Shaping an antibody interface against a NifU family protein

The target is a NifU family protein from the Bacteria candidate phyla: MATQAALDHALDELRPGFQADGFEIHVASIEAGDVVVVRIQHRPDACEECLIPDDMLTAMLETVMRRVAPEVAAVALEHETIDG

The starting binder is an antibody Fv: VH: DVQLQESGPSLVKPSQTLSLTCSVTGDSAPKVPRSWIRKFPGNRLEYMGYVHHEAFEAYNPSLKSRISITRDTSKNQYYLDLNSVTTEDTATYYCANVSLRYWGQGTLVTVSA VL: DIVLTQSPATLSVTPGNSVSLSCRASQSVGNRLHWYQQKSHESPRLLIKAASTLQSGIPSRFSGSGSGTDFTLSINSVETEDFGMYFCQQVHDAVLTFGGGTKLEIK

Modelled complex:
């Protein structure tokens, strides 16, 4: 399995688009079974309707991460609201 | 609310490229449509693909060699190009946001000699 | 590719009666199955997300169930405004597909 830092780096091309919509994304952990946990942080003024639905977002992130680490079995999303 | 409007030719000849524009208006945050869908005669829907801020794109495998979705952020416009069309590409074409909650009115494109 | 097969193709019903529409996936999609309604001359509308989650503004007579490969949309006590096309939709490997649709029509 690639390192957490390497998987997080794989998100670099996507990150500006999420930030423009008011979301921060990062790899939070790598769990048993090659499950990568990605945290989606919602800013107070985030465009909630701009966020890709979870099933499409999961599929997008799995595609991007498997380019770096083909062994990634799944992506799990954790949503949190952050204070402005 | 967001308003989406498809525009482009209503008739295209076989082997040509079908080119459509989706214009976004209104005051809503989901102003950035990122998907194209088409409805065939007989009411079958086909998801064509989407793009996320030019950083990620996903296309229906049946169209992958022929389709391109691009945008011009300065004009709030999204573009569909479908190459090498045949009469089987006759359909009503819709643009929509990625959650498929907001859809345009649709534009009928007929492919005929 | 995942194929979504909807049945029946056409369902005739008298208003007030209840119906169930089937969507079957060629391989498991977990609960990542969504339902849309499209009335004549309108754009499609999302009814049910993630197999069973009723969307805001959708009447409670609509419900969804199932997981894996077999999914059902139920309409309890059909009303005249419910006639139209119903589509299931899924996402697999960032590819989104629709079923062939069920036409709900007045008997």
């Amino acid at each position: 399995m690639a390192t957490q830092a390497a998987l997080d780096h794989a998100l670099d091309e996507l990150r500006p688009g999420f930030q423009a919509d008011g979301f921060e994304i990062h790899v939070a952990s790598i769990e048993a079974g090659d499950v990568v946990v990605v945290r989606i942080q919602h800013r107070p003024d985030a465009c909630e309707e701009c966020l890709i639905p979870d099933d499409m977002l999961t599929a997008m992130l799995e595609t991007v991460m498997r380019r770096v680490a083909p062994e990634v079995a799944a992506v799990a999303l954790e949503h949190e609201t952050i204070d402005g | 609310d967001v308003q989406l409007q498809e525009s482009g030719p209503s008739l295209v000849k076989p082997s040509q490229t079908l080119s459509l524009t989706c214009s976004v208006t209104g005051d809503s945050a989901p102003k950035v449509p990122r998907s194209w869908i088409r409805k065939f005669p007989g009411n079958r829907l086909e998801y064509m693909g989407y793009v996320h801020h030019e950083a990620f794109e996903a296309y229906n495998p049946s169209l992958k060699s022929r389709i391109s979705i691009t945008r011009d952020t300065s004009k709030n416009q999204y573009y569909l190009d479908l190459n090498s069309v045949t009469t089987e590409d006759t359909a009503t074409y819709y643009c929509a946001n990625v959650s498929l909650r907001y859809w345009g009115q649709g534009t009928l494109v007929t492919v005929s000699a | 590719d995942i194929v979504l097969t909807q049945s029946p193709a056409t369902l005739s019903v008298t208003p007030g009666n209840s119906v169930s529409l089937s969507c079957r996936a060629s391989q498991s999609v977990g609960n990542r199955l969504h339902w849309y309604q499209q009335k004549s001359h309108e754009s499609p509308r999302l009814l049910i997300k993630a197999a069973s989650t009723l969307q805001s503004g959708i009447p409670s007579r609509f419900s969804g169930s199932g997981s894996g490969t077999d999914f059902t949309l139920s309409i309890n006590s059909v009303e005249t405004e419910d006639f139209g096309m119903y589509f299931c939709q899924q996402v697999h490997d960032a590819v989104l597909t629709f079923g062939g649709g069920t036409k709900l029509e007045i008997k």

Each chain is numbered sequentially. Binder residues are marked heavy or light, and all others belong to the target. Every structure and binding change here is computed, not measured in the laboratory.

The site spans helices and a loop. Heavy CDR-H2 covers target Leu14, Phe18, Met60 and Val64, heavy CDR-H3 meets Glu49, Ile52 and Pro53, and the light chain lies against Asp55, Met56 and Ala59. Each round mutates the best design so far, called the reference.

Round 1 puts tyrosine in place of heavy Pro33, and is classified as strongly affinity-reducing in the prediction. The CDR-H1 proline has no steady target contact, and the mutant has no reliable pose, so contacts cannot explain the loss.

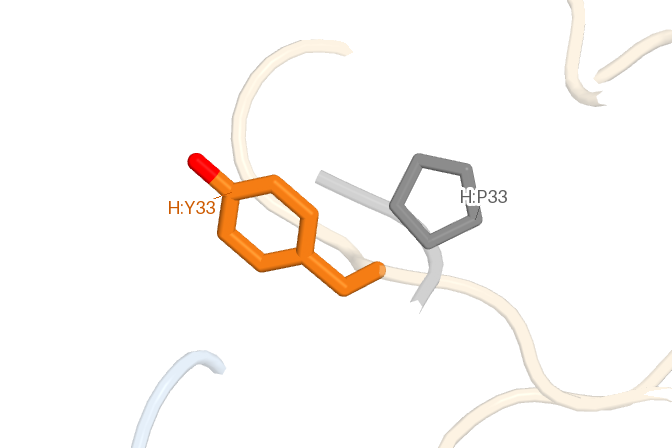
Tyrosine in place of heavy Pro33, with no target residue near enough to draw; close-ups show old side chains gray, new ones orange and target residues blue. In every panel, a dashed line is a polar contact in that particular model; the text follows the consensus of the predictions, so the two can differ.

Following round 2, with tryptophan in place of both heavy Ala55 and heavy Phe56 and valine in place of light Lys49, the binder is predicted to bind more weakly. Heavy Trp55 meets Pro16 and Gly17 instead of Leu14, while heavy Trp56 leaves Met60, Thr63 and Val64 for Phe18. The large rings may displace CDR-H2. Light position 49 makes no steady contact either way.

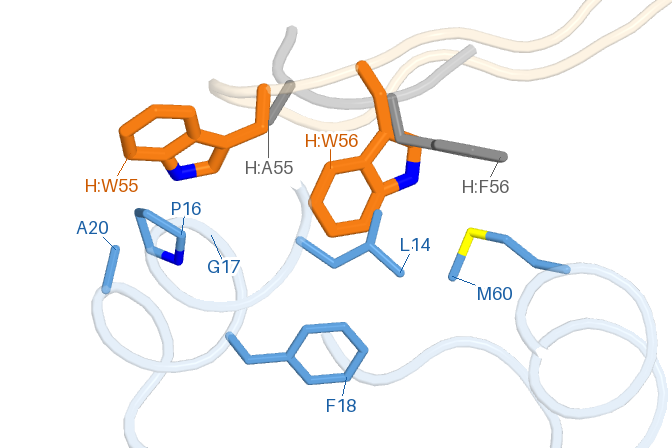
Tryptophans in place of heavy Ala55 and Phe56 near target Leu14, Gly17 and Phe18, with the old binder overlaid on the new pose.

In round 3, our model suggests that leucine in place of heavy Pro30, valine in place of heavy Ser99 and glutamate in place of light Asp93 greatly hinder recognition. Of the original residues, only heavy Ser99 rests firmly on the target, at Pro53. No dependable pose emerges, leaving the cause open.

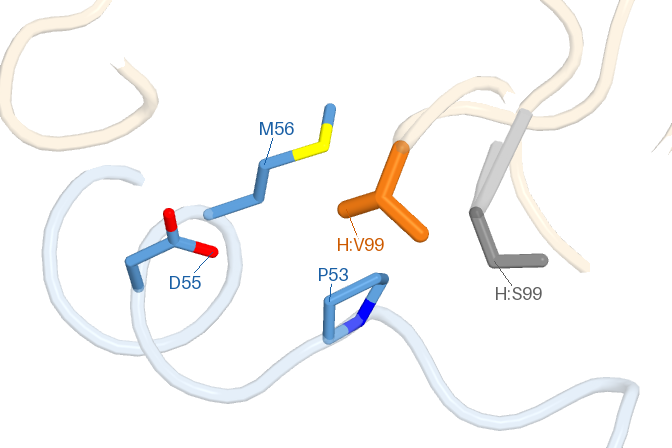
Valine in place of heavy Ser99 near target Pro53, Asp55 and Met56, overlaid on the earlier pose.

Under the round 4 variant, with tyrosine in place of heavy Phe56, lysine in place of heavy Arg101 and valine in place of light Ala94, interaction is expected to be disfavoured. Heavy Tyr56 keeps Met60 and reaches Leu14 but loses Thr63 and Val64. Heavy Lys101, though still positive, drops the salt bridge to Glu49. Either loss could matter, whereas light Val94 preserves contact with Ala59.

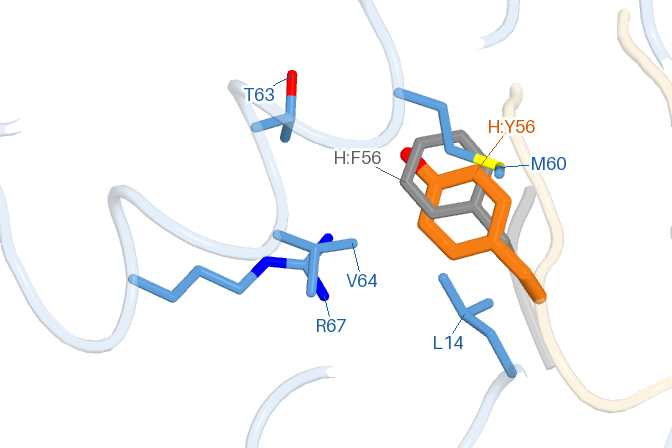
Tyrosine in place of heavy Phe56 among target Leu14, Met60, Thr63 and Val64.

Round 5 places glycine at heavy Ser99, serine at light Val91 and valine at light Ala94; the predicted classification is affinity-reducing. Heavy Gly99 gives up Pro53, and light Ser91 moves there from Asp55 and Met56. Light Val94 stays on Ala59. The two smaller residues plausibly leave this region less well filled.

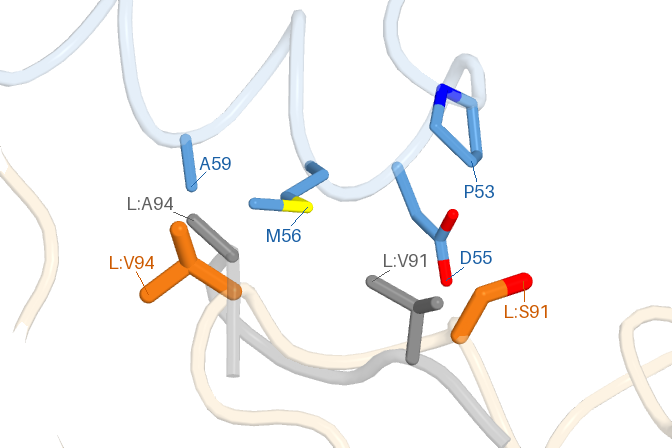
Serine in place of light Val91 and valine in place of light Ala94 near target Pro53, Met56 and Ala59, with the old binder overlaid on the new pose.

Following round 6, with aspartate in place of both heavy Tyr50 and light His34 and arginine in place of heavy Tyr102, modelled binding is much weaker. The tyrosines' contacts with Met56 and Glu49 vanish. Light His34 had hydrogen-bonded to Asp55, but its replacement sets one negative charge beside another, which probably adds repulsion to the lost packing.

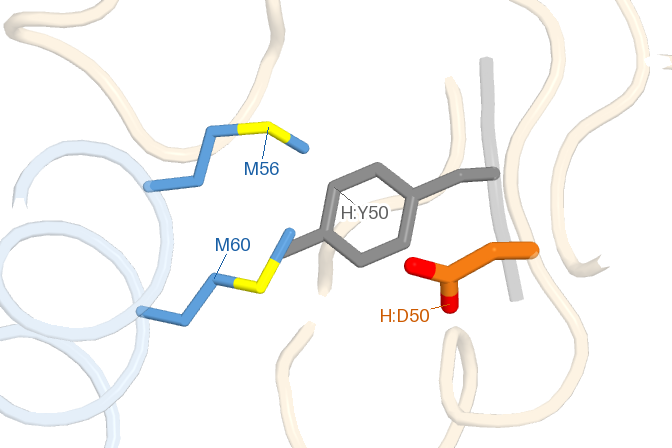
Aspartate in place of heavy Tyr50 near target Met56 and Met60.

In round 7, our model suggests that tyrosine in place of heavy His52, with valine in place of both heavy Ala55 and light Ala94, enhances recognition. Heavy Tyr52 retains Phe18, Ile52 and Met60 and adds a hydrogen bond to the Cys50 backbone. Heavy Val55 only grazes Glu13 and Leu14, and light Val94 remains on Ala59. CDR-H1 also joins in, with heavy Pro33 now against Ile52. Tyrosine's combination of ring and hydroxyl may help, but no mutation is tested alone. All three enter the reference.

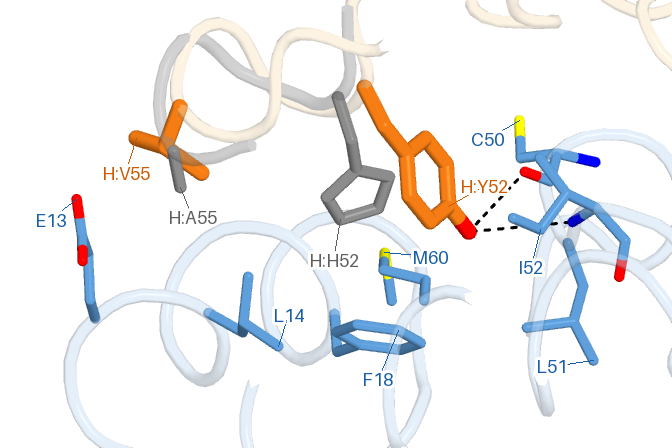
Tyrosine in place of heavy His52 and valine in place of heavy Ala55 near target Leu14, Phe18, Cys50 and Ile52.

Under the round 8 variant, leucine in place of heavy Val98, the predicted interaction is essentially unaffected. Leucine keeps Ile52 and Met56 and reaches Pro53, while some CDR-H1 contacts disappear. Either aliphatic residue seems adequate, and valine stays.

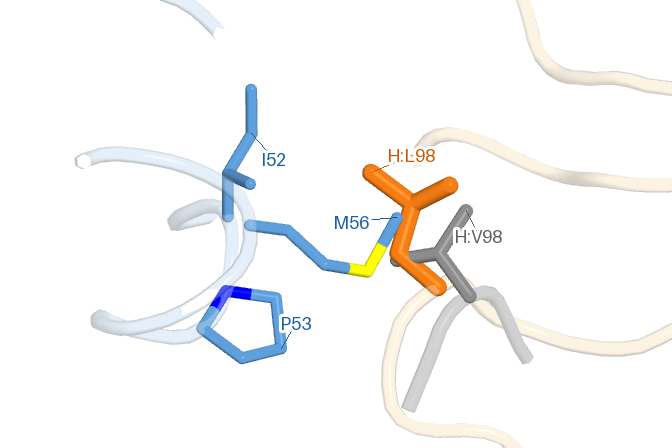
Leucine in place of heavy Val98 beside target Ile52, Pro53 and Met56.

Round 9 introduces phenylalanine in place of light Arg32, threonine in place of light Val91 and arginine in place of light His92, and is computed to be affinity-enhancing. Light Arg92, where histidine only brushed Ala59, takes over the Glu62 salt bridge that light Arg32 makes in the reference. Light Phe32 rests against Asp55. Light Thr91, similar in shape to valine, adds a hydrogen bond to Asp55 and contact with Met56, and light Lys49 gains a salt bridge to Asp55. Better pairing of this carboxylate may explain the gain. The variant becomes the reference.

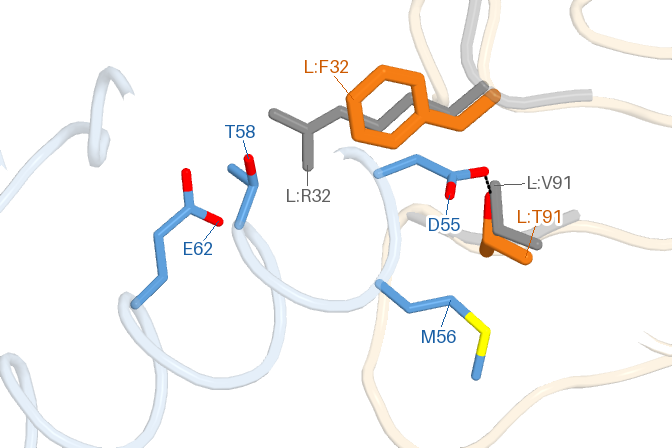
Threonine in place of light Val91 and phenylalanine in place of light Arg32 near target Asp55, Met56 and Glu62.

Following round 10, which again puts tyrosine in place of heavy Pro33, the binder is predicted to bind more strongly. Proline touched only Ile52. Tyrosine lies along the loop from Cys50 to Pro53 and hydrogen-bonds to the backbone of Leu51 and Ile52, although heavy Tyr52 releases Cys50 and Ile52. The contrast with round 1 suggests that this mutation depends on earlier changes having brought CDR-H1 to the loop. It is carried forward.

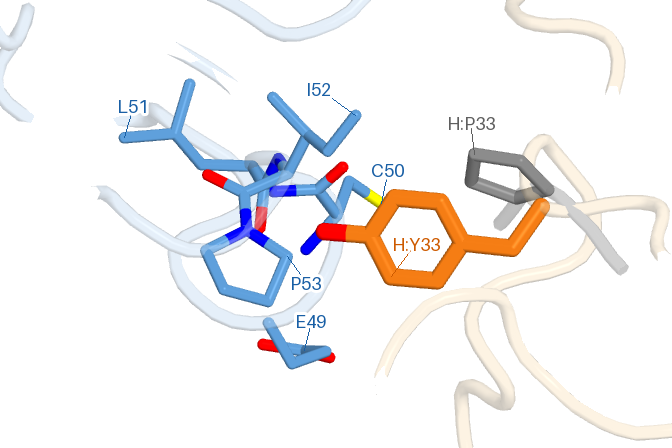
Tyrosine in place of heavy Pro33 beside target Cys50, Leu51, Ile52 and Pro53.

In round 11, our model suggests that histidine in place of heavy Tyr50, asparagine in place of heavy Val55 and tyrosine in place of heavy Phe56 severely hinder recognition. Heavy His50 loses Ile52 and Met56, and heavy Asn55 slips off Leu14. Heavy Tyr56 forfeits Thr63 and Val64, as in round 4. More polar side chains appear ill suited to this largely hydrophobic surface.

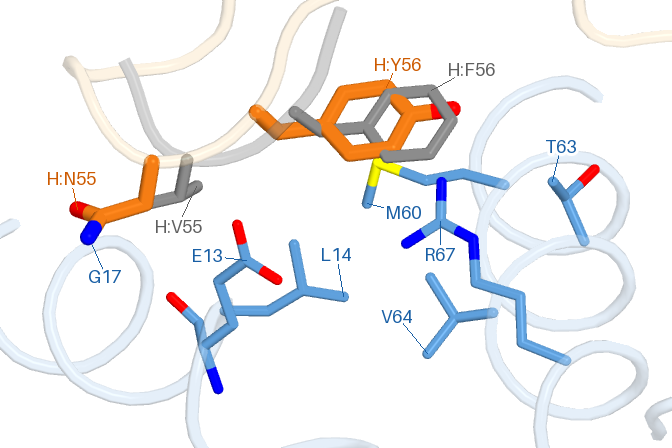
Tyrosine in place of heavy Phe56 and asparagine in place of heavy Val55 near target Leu14, Gly17, Met60 and Val64.

Under the round 12 variant, with asparagine in place of heavy Tyr33, phenylalanine in place of heavy Tyr52 and histidine in place of light Phe32, modelled interaction is strongly disfavoured. Heavy Phe52 broadens its contacts, and light His32 hydrogen-bonds to Asp55 while losing Thr58. Heavy Asn33, however, scarcely reaches Cys50 and makes neither backbone hydrogen bond. Given round 10, that is the likeliest cause.

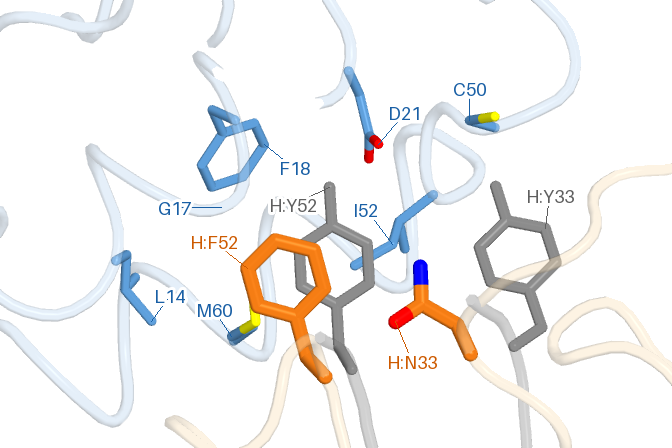
Phenylalanine in place of heavy Tyr52 and asparagine in place of heavy Tyr33 near target Phe18, Cys50, Ile52 and Met60.

Round 13 puts arginine in place of heavy Val32, and is classified as roughly affinity-neutral in the prediction. Arginine keeps the Cys50 contact and adds a salt bridge to Asp21. The cost of desolvating both charges may offset that attraction. The reference is unchanged.

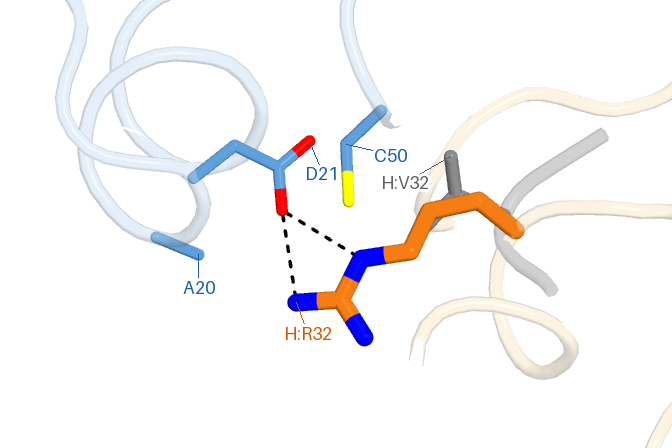
Arginine in place of heavy Val32 near target Ala20, Asp21 and Cys50.

Following round 14, with threonine in place of heavy Ser28, lysine in place of heavy Tyr50 and proline in place of light Asp93, expected binding is far weaker. In the reference, heavy Ser28 hydrogen-bonds to Glu49, heavy Tyr50 covers Ile52 and Met56, and light Asp93 just brushes Ala59. A charge against those hydrophobic residues is a plausible liability, but without a trustworthy pose this remains conjecture.

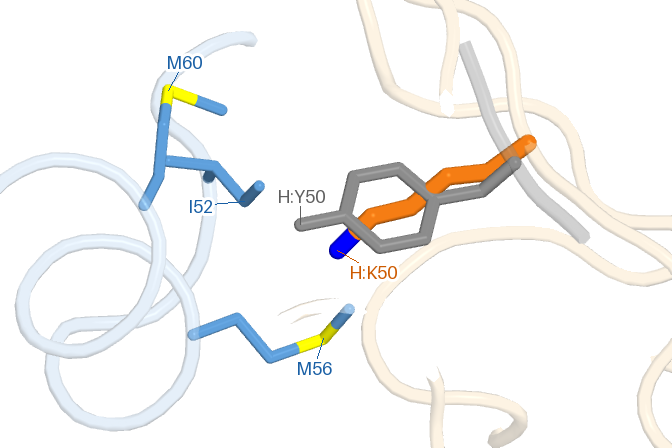
Lysine in place of heavy Tyr50 near target Ile52, Met56 and Met60, overlaid on the earlier pose.

In round 15, our model suggests that isoleucine in place of light Arg92 hinders recognition. Isoleucine cannot pair with Glu62 and only skims Ala59, and the bridge from light Lys49 to Asp55 also disappears. This single mutation supports a role for the arginine's charge and reach.

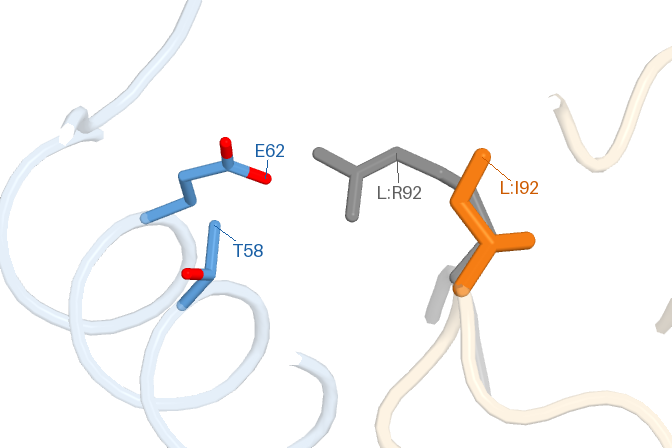
Isoleucine in place of light Arg92 near target Thr58 and Glu62.

The best design is the round 10 reference, with a confidently modelled interface and predicted binding far better than at the start. It carries heavy Tyr33, Tyr52 and Val55, and light Phe32, Thr91, Arg92 and Val94.

Its sequence is: VH: DVQLQESGPSLVKPSQTLSLTCSVTGDSAPKVYRSWIRKFPGNRLEYMGYVYHEVFEAYNPSLKSRISITRDTSKNQYYLDLNSVTTEDTATYYCANVSLRYWGQGTLVTVSA VL: DIVLTQSPATLSVTPGNSVSLSCRASQSVGNFLHWYQQKSHESPRLLIKAASTLQSGIPSRFSGSGSGTDFTLSINSVETEDFGMYFCQQTRDVVLTFGGGTKLEIK

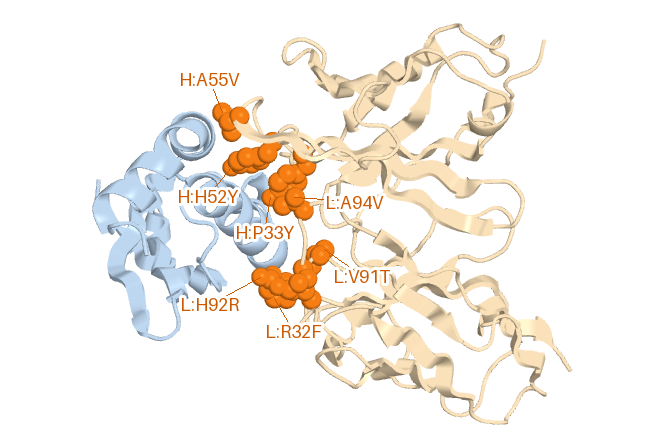
The final complex, target pale blue and binder pale orange, with side chains that differ from the start as orange spheres.

Against this target, the predictions favour aromatic and aliphatic packing bordered by well-placed polar groups. The Cys50 to Pro53 loop suits tyrosine at heavy 33, once the surrounding interface positions it. The hydrophobic surface of Leu14, Phe18, Ile52, Met56, Met60 and Val64 suits heavy Tyr50, Tyr52 and Phe56, with valine or leucine at heavy 98. Asp55 suits hydrogen-bond donors and positive charge from light His34, Thr91 and Lys49, and Glu62 suits light Arg92. The evidence is firmest for heavy Tyr33 and light Arg92, each tested alone. Mutations made in groups more tentatively argue against polar replacements for heavy Tyr50, bulkier rings at heavy 56 and negative charge beside Asp55. An extra salt bridge to Asp21 brings no clear predicted benefit.